Q: The target is a YdhG-like domain-containing protein: MNPSERIDQQIAALNDWRGHMMTRLRKLILEADPDITEEWKWETAVWSHQGLVCAVGAFKQTIKMNFFQGAFLEDPQKLFNAGLDAKKTRAIDFREGHTVDESALKDLIRAAVAHNSGGKRG

The starting antibody Fv is: VH: QVQLVQSGAEVKKPGSSVKVSCKASGYTFKKYYMHWVRQAPGQGLEWMGIIYISDGTIYYNQRFKGRVTITADESTSTAYMELSSLRSEDTAVYYCARRGDSINVIAYWGQGTLVTVSS VL: DIVMTQTPLSLSVTPGQPASISCRSSQSLLSRFLGTQLHWYLQKPGQSPQLLIYKVSNRASGVPDRFSGSGSGTDFTLKISRVEAEDVGVYYCMQSKLAPLTFGQGTKLEIK

Co-folded model of the target and the binder:
């Protein structure tokens, strides 16, 4: 089963706002850059472009979007709200009713892609 | 208070289509997903798909993709499931269903709609 | 698809005696952050299914405490400590970890 099909199965099994949010975030990720690929790693939806970009997972009361290199990105709109003490990663925790700034989020995703493209992949 | 009231039983010929309705009351219709599940006589339960009423996002069981269409009408608080190219093995009771209020698992069920497919 | 296998497929029980139903899944039902996505339903004769137990061991509202669930990973059990006449029907396990959502074949419980 390919990664995109695995992501479909996970999202469809969530039958509340979290499934809707994951669908919306996935759409924004793929819109940000046509070369982003979907992967299934650690039983989690993961997106890559010359290395890991972000992951989205469902929790009891949140949807968490992890940026693997988030600590190195400019975040002018202060989208990151979790993992702020982490060495490399940053995250956005979405709760029910959370308004998504789509333009700002796409810019952040593009910044993560650019970071991978500008640096050596280890 | 949550109620899911389905349309009445139907008898259909092979090759035709059936459209089952599910009228919801007692909650905010667009806030929830609606599941469709069927049960052939004397057999188990088979999940058919799910729709998010608010934006029409749909996930189908691949076994039905191409023959099943799930829709909803917010103005009447009614969900629909249409199954085309009916075969005798599509004879079943069709249910609509919704998750619990605080429990993210199917908990509210319609009364079921028997669809009989016979020549 | 995750295959759900129930045993036994039918069960005759004297009122007041215990009953036990097994459910096995073809893969782990543990969702890392959401818990184990295994649920139990009862379908009484002529009725729609009703939720009994969700996430292995949590009783749904209004379900008597004589019903209990246990298990982990791929192996799960529903127990009825003292079967009553109203418990007659078909019991289904169901997984909600991955779509399509899938049910076991059912276990018919009858009273002797």
């Amino acid at each position: 089963m390919n990664p995109s099909e695995r992501i479909d199965q996970q999202i469809a099994a969530l039958n509340d706002w979290r499934g809707h949010m994951m669908t919306r975030l996935r759409k924004l990720i793929l819109e940000a850059d046509p070369d982003i690929t979907e992967e299934w790693k650690w039983e989690t939806a993961v997106w890559s472009h010359q290395g890991l970009v972000c992951a989205v997972g469902a929790f009891k009361q949140t949807i968490k979007m992890n940026f693997f290199q988030g600590a190195f990105l400019e975040d002018p709109q202060k989208l990151f709200n979790a993992g702020l003490d982490a060495k490399k990663t940053r995250a956005i925790d979405f709760r029910e009713g959370h308004t998504v700034d789509e333009s700002a989020l796409k810019d952040l995703i593009r910044a993560a892609v650019a970071h991978n493209s500008g640096g050596k992949r280890g | 208070q949550v109620q899911l009231v389905q349309s009445g039983a139907e008898v259909k010929k092979p090759g035709s289509s059936v459209k089952v309705s599910c009228k919801a009351s007692g909650y905010t219709f667009k806030k929830y997903y609606m599941h469709w599940v069927r049960q052939a006589p004397g057999q188990g339960l088979e999940w058919m798909g799910i729709i998010y009423i608010s934006d029409g996002t749909i996930y189908y069981n691949q076994r039905f993709k191409g023959r099943v269409t799930i829709t909803a009408d917010e103005s009447t608080s009614t969900a629909y499931m249409e199954l085309s190219s009916l075969r005798s093995e599509d004879t079943a009771v069709y249910y609509c269903a919704r998750r619990g209020d605080s429990i993210n698992v199917i908990a509210y069920w319609g009364q079921g709609t028997l669809v009989t497919v016979s020549s | 698809d995750i295959v759900m296998t129930q045993t036994p497929l039918s069960l005759s029980v004297t009122p007041g005696q215990p009953a036990s139903i097994s459910c096995r899944s073809s893969q782990s039902l543990l969702s890392r952050f959401l818990g184990t996505q295994l649920h139990w339903y009862l379908q009484k004769p002529g009725q729609s299914p009703q939720l009994l137990i969700y996430k292995v061991s949590n009783r749904a509202s209004g379900v008597p405490d004589r019903f209990s669930g246990s298990g982990s990973g791929t192996d799960f059990t529903l127990k009825i400590s003292r079967v009553e006449a109203e418990d007659v029907g078909v019991y289904y396990c169901m997984q909600s970890k991955l779509a399509p959502l899938t049910f076991g074949q059912g276990t018919k419980l009858e009273i002797k």

A: All structures and binding effects discussed here are predicted by computation, not measured.

Q: Numbering each chain sequentially, the first trial makes two replacements: heavy N to D at position 104 and light L to G at position 34. The asparagine rests against target D16, the leucine against target A58 and F59. Is this variant going to bind worse?

A: Yes, it is predicted to. Heavy D104 forms a salt bridge with target R18 and a backbone hydrogen bond to N15. Light G34 makes no steady contact, though light F33 picks up target A58. Lost packing may outweigh the new charge pair, but neither replacement is isolated.

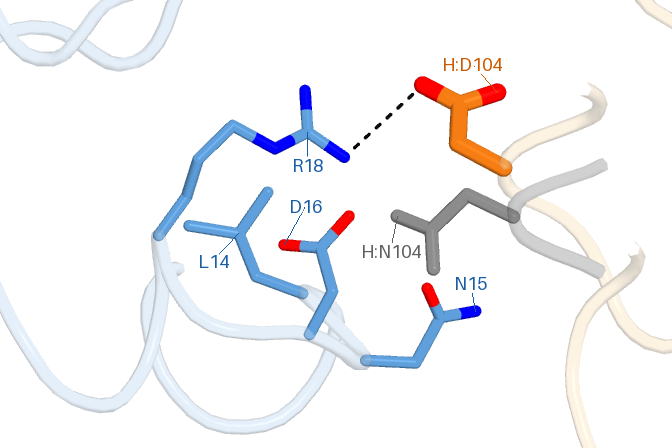
Heavy N to D at position 104, old side chain gray and new orange, with target L14, N15, D16 and R18 in blue. The close-ups each come from a single predicted structure, whose polar contacts are dashed; the text goes by what most predictions agree on, which may be fewer bonds.

Q: Light A99 hydrogen-bonds through its backbone to target Q9 and nestles against Q9 and A12. Is the binder improved by A to N at position 99?

A: It appears not; predicted binding worsens greatly. No reliable pose emerges. A larger, polar side chain may disturb the close approach that backbone bonding needs.

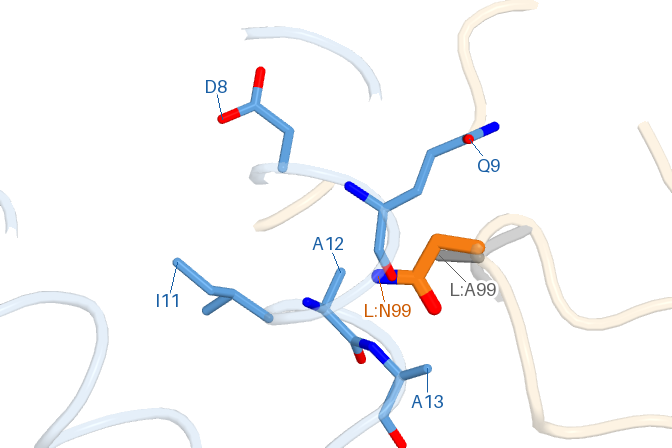
Light A to N at position 99, overlaid on the earlier pose, with target Q9, A12 and A13.

Q: Does a smaller replacement of that same alanine, A to S at position 99, sacrifice binding strength?

A: Yes, much predicted strength is sacrificed, and the pose is uncertain. Even a hydroxyl may be unwelcome in this snug spot, perhaps shedding water without finding a partner.

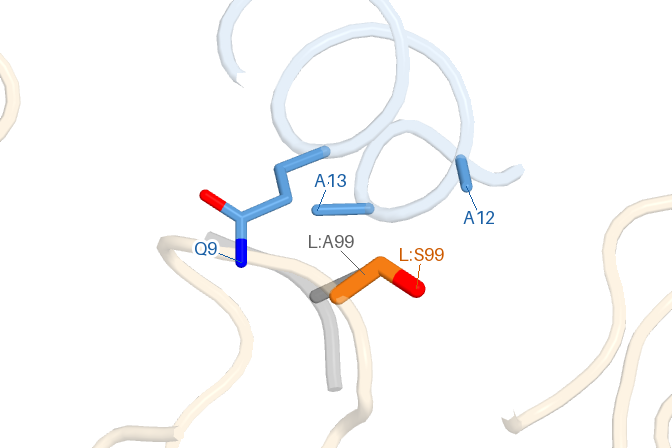
Light A to S at position 99, with target Q9, A12 and A13.

Q: Next come heavy Y to F at position 52 and light R to Y at position 32. The old tyrosine lies against target H20, while the arginine only grazes target W42. Will this variant bind worse?

A: Yes, the prediction is worse. It cannot be placed confidently, so contacts cannot say which replacement is responsible.

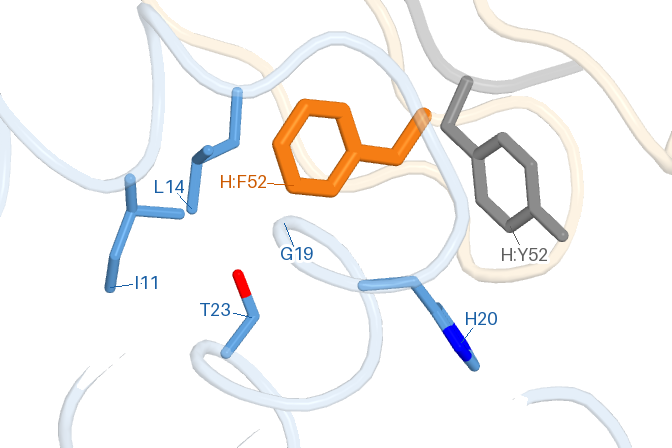
Heavy Y to F at position 52, with target I11, G19 and H20.

Q: Heavy Y59 covers target I11 and A12 and hydrogen-bonds to T23, while light L34 meets target A58 and F59. Is the binder improved by heavy Y to E at position 59 with light L to V at position 34?

A: It appears not; computed binding is far worse, with no dependable pose. Putting charge on a nonpolar patch could be costly, as could shortening the leucine.

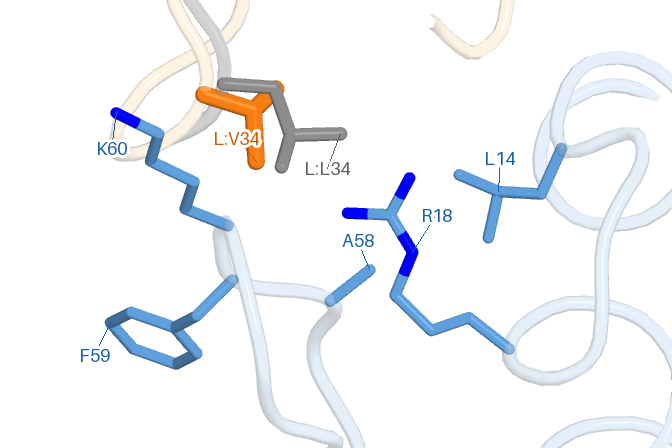
Light L to V at position 34, overlaid on the earlier pose, with target A58 and F59.

Q: Light L98 leans on target Q9 and Q10. Does L to H at position 98 sacrifice strength?

A: Yes, predicted strength drops sharply. The pose is unresolved, but a rigid, polar ring may fit this helix surface less well than leucine.

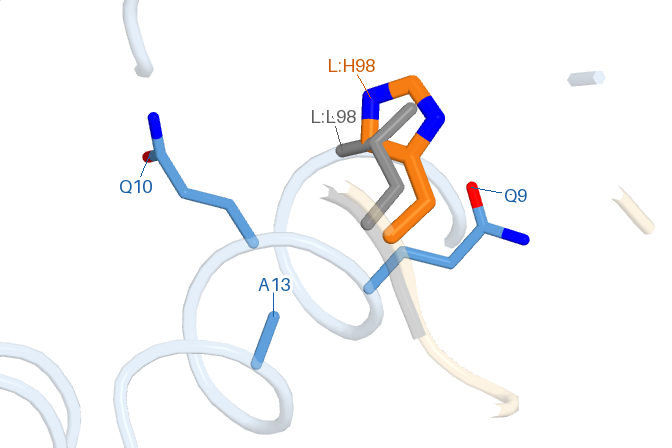
Light L to H at position 98, with target Q9, Q10 and A13.

Q: Heavy Y33 touches target N15 and D16 and hydrogen-bonds to the backbone of H20. Heavy D55 also hydrogen-bonds to that histidine. Will Y to R at position 33 plus D to H at position 55 make binding worse?

A: Yes, far worse in the prediction. No trustworthy pose emerges. The shift toward positive charge may be unsuitable, but the two effects cannot be separated.

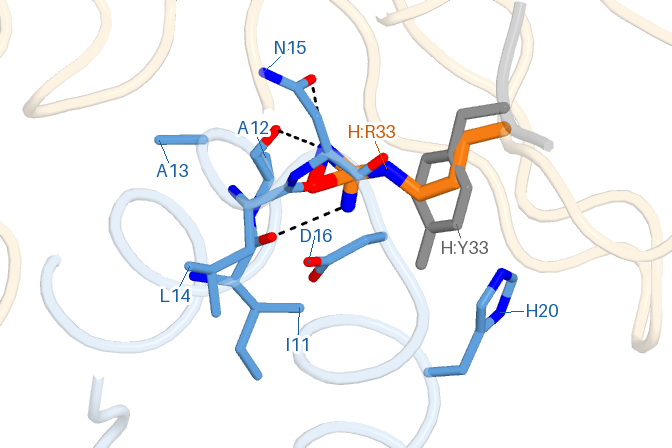
Heavy Y to R at position 33, with target N15, D16 and H20.

Q: Taking that tyrosine alone, is the binder improved by heavy Y to F at position 33?

A: It appears not; predicted binding hardly changes. The ring contacts target N15 and G19. The hydrogen bond to target H20 disappears, as does a salt bridge between light K97 and target E43, suggesting neither is essential.

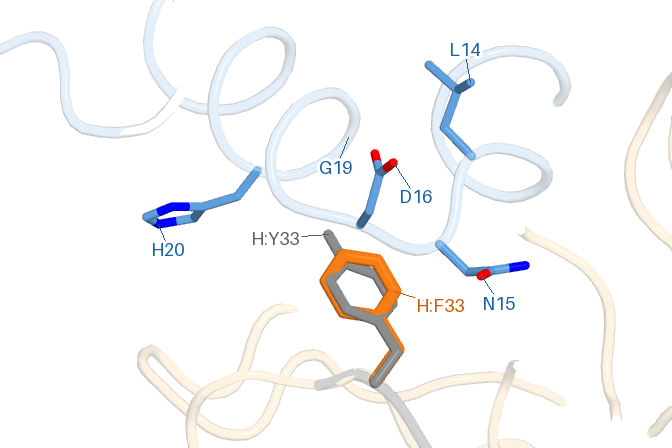
Heavy Y to F at position 33, with target N15, G19 and H20.

Q: Does removing its ring from beside target N15 and D16, with heavy Y to S at position 33, sacrifice strength?

A: No, predicted strength is roughly preserved. Serine hydrogen-bonds to the backbone of target N15. Heavy Y52 may compensate too, gaining contact with target N15 and G19 and a hydrogen bond to the I11 backbone. The starting design remains the running best.

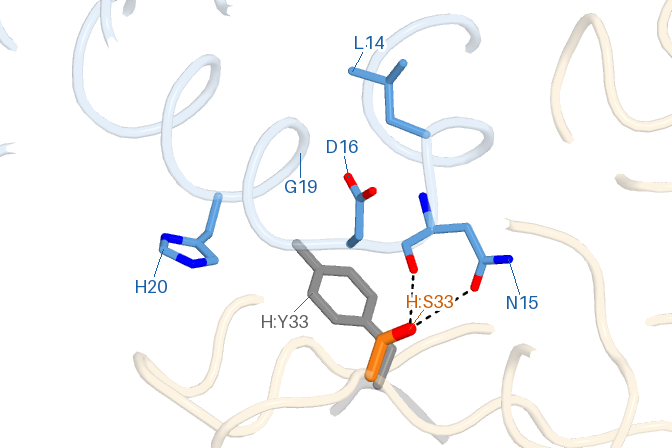
Heavy Y to S at position 33, with target N15, D16 and G19.

Q: Back at light A99, beside target Q9 and A12, is A to Q at position 99 going to weaken binding?

A: Yes, greatly, by prediction, and the pose is unsettled. Together with asparagine and serine, this suggests the site tolerates little added bulk or polarity.

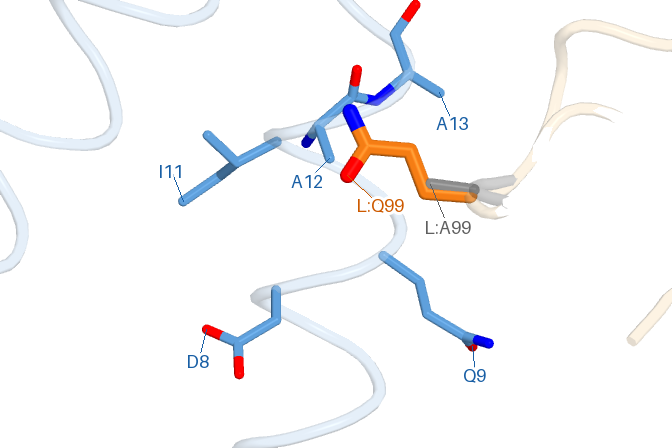
Light A to Q at position 99, overlaid on the earlier pose, with target Q9 and A12.

Q: Light L34 sits against target A58 and F59. Is the binder improved by L to F at position 34?

A: It appears not; modelled binding worsens markedly. There is no reliable pose to inspect, but both side chains are nonpolar, so size or shape probably matters.

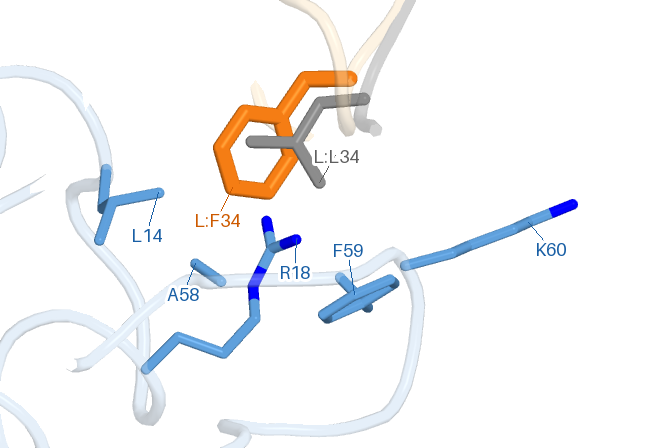
Light L to F at position 34, with target L14, A58 and F59.

Q: Heavy D55 hydrogen-bonds to target H20. Does D to L at position 55 sacrifice strength?

A: No, predicted strength improves, and this becomes the running best. Leucine packs against target H20 and T23. Heavy Y33 gains packing with target H20, while heavy Y52 reaches target G19 and hydrogen-bonds to the I11 backbone. Heavy I50 leaves target N15, and the salt bridges from heavy R99 to target D16 and light K97 to target E43 go. Nonpolar coverage of this helix seems to outweigh those losses.

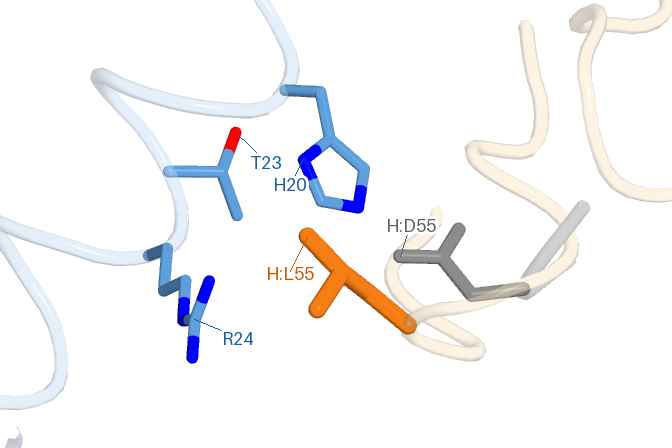
Heavy D to L at position 55, with target H20, T23 and R24.

Q: Heavy Y52 now touches target G19 and H20 and hydrogen-bonds to the I11 and L14 backbones. Will a variant with Y to R at position 52 bind worse?

A: Yes, it is expected to bind far worse. Its placement is uncertain, but a flexible, charged chain probably substitutes poorly for a closely packed ring.

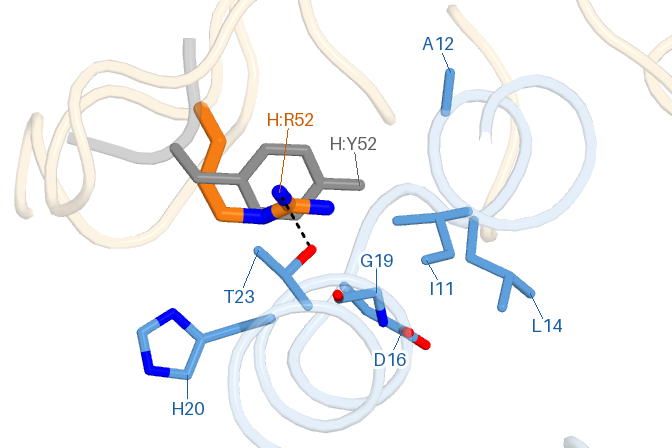
Heavy Y to R at position 52, with target I11, L14, G19 and H20.

Q: Heavy N104 now contacts target N15 and D16, hydrogen-bonding to the latter; light Q37 has no stable contact. Is the binder improved by heavy N to P at position 104 with light Q to E at position 37?

A: It appears not; predicted binding falls steeply. Proline only brushes target N15, D16 and R18, and the glutamate stays unengaged. Heavy H35 loses its hydrogen bond to target N15, although heavy I50 regains target N15 and heavy R99 its salt bridge. Lost hydrogen bonds to this loop may be responsible, but the glutamate could contribute.

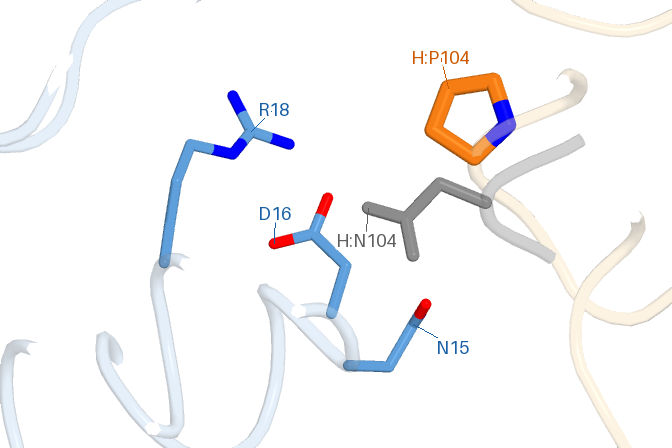
Heavy N to P at position 104, with target N15, D16 and R18.

Q: With heavy L55 retained, heavy Y52 still bonds to the target backbone at I11 and L14. Does Y to F at position 52 sacrifice strength?

A: No, computed strength improves, giving a new running best. Phenylalanine settles against target I11, G19, H20 and T23. Heavy Y33 and R99 gain hydrogen bonds to the target backbone at H20 and N15, respectively. Dropping the hydroxyl may let the ring seat better. The earlier trial containing this replacement also changed light R32 and lacked heavy L55; either could explain the difference.

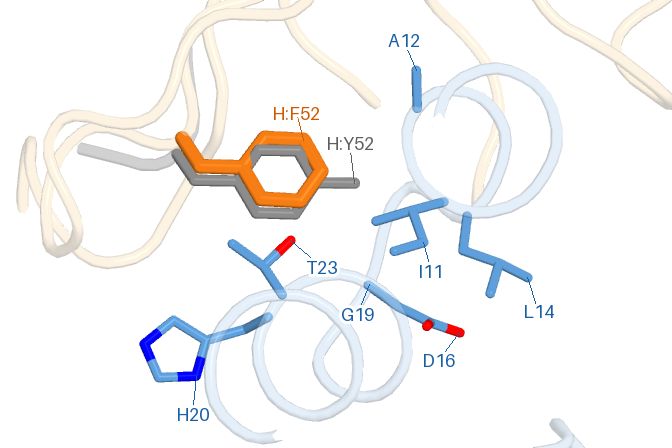
Heavy Y to F at position 52, with target I11, G19, H20 and T23.

Q: Neither heavy G56 nor light L30 steadily touches the target. Will heavy G to N at position 56 with light L to D at position 30 make binding worse?

A: No, predicted binding is better, and both are kept. Neither new residue makes a lasting contact, so contacts do not explain the gain or show which replacement provides it.

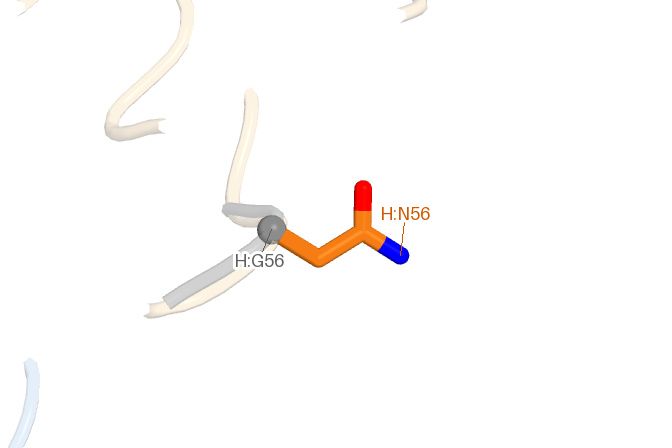
Heavy G to N at position 56, with no target residue close enough to draw.

Q: Which design is best overall?

A: The one carrying heavy F52, L55 and N56 and light D30, predicted to bind far better than the start, with a confidently modelled interface: VH: QVQLVQSGAEVKKPGSSVKVSCKASGYTFKKYYMHWVRQAPGQGLEWMGIIFISLNTIYYNQRFKGRVTITADESTSTAYMELSSLRSEDTAVYYCARRGDSINVIAYWGQGTLVTVSS VL: DIVMTQTPLSLSVTPGQPASISCRSSQSLDSRFLGTQLHWYLQKPGQSPQLLIYKVSNRASGVPDRFSGSGSGTDFTLKISRVEAEDVGVYYCMQSKLAPLTFGQGTKLEIK

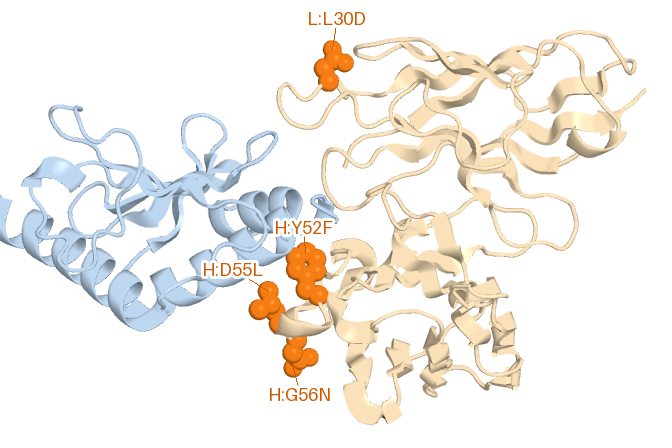
The whole final complex, target pale blue and binder pale orange, with side chains changed from the start as orange spheres.

Q: What does this target want from a binder?

A: The predictions favor nonpolar packing on the target helices around I11, G19, H20 and T23, supplied by heavy F52 and L55, with heavy Y59 alongside. Target loop residues N15 and D16 receive hydrogen bonds from heavy H35, R99 and N104. Heavy position 33 seems more forgiving, accepting phenylalanine or serine in the starting design.

On the light chain, they favor a small alanine at 99, its backbone bonded to target Q9, and leucines at 98 and 34, which end up against target Q9 and L14, respectively.

They disfavor larger polar residues at light 99, histidine at light 98, phenylalanine at light 34 and arginine at heavy 52. Charge at heavy 33 or 59, replacing heavy N104 and shrinking light L34 also look risky, though that evidence comes only from paired replacements.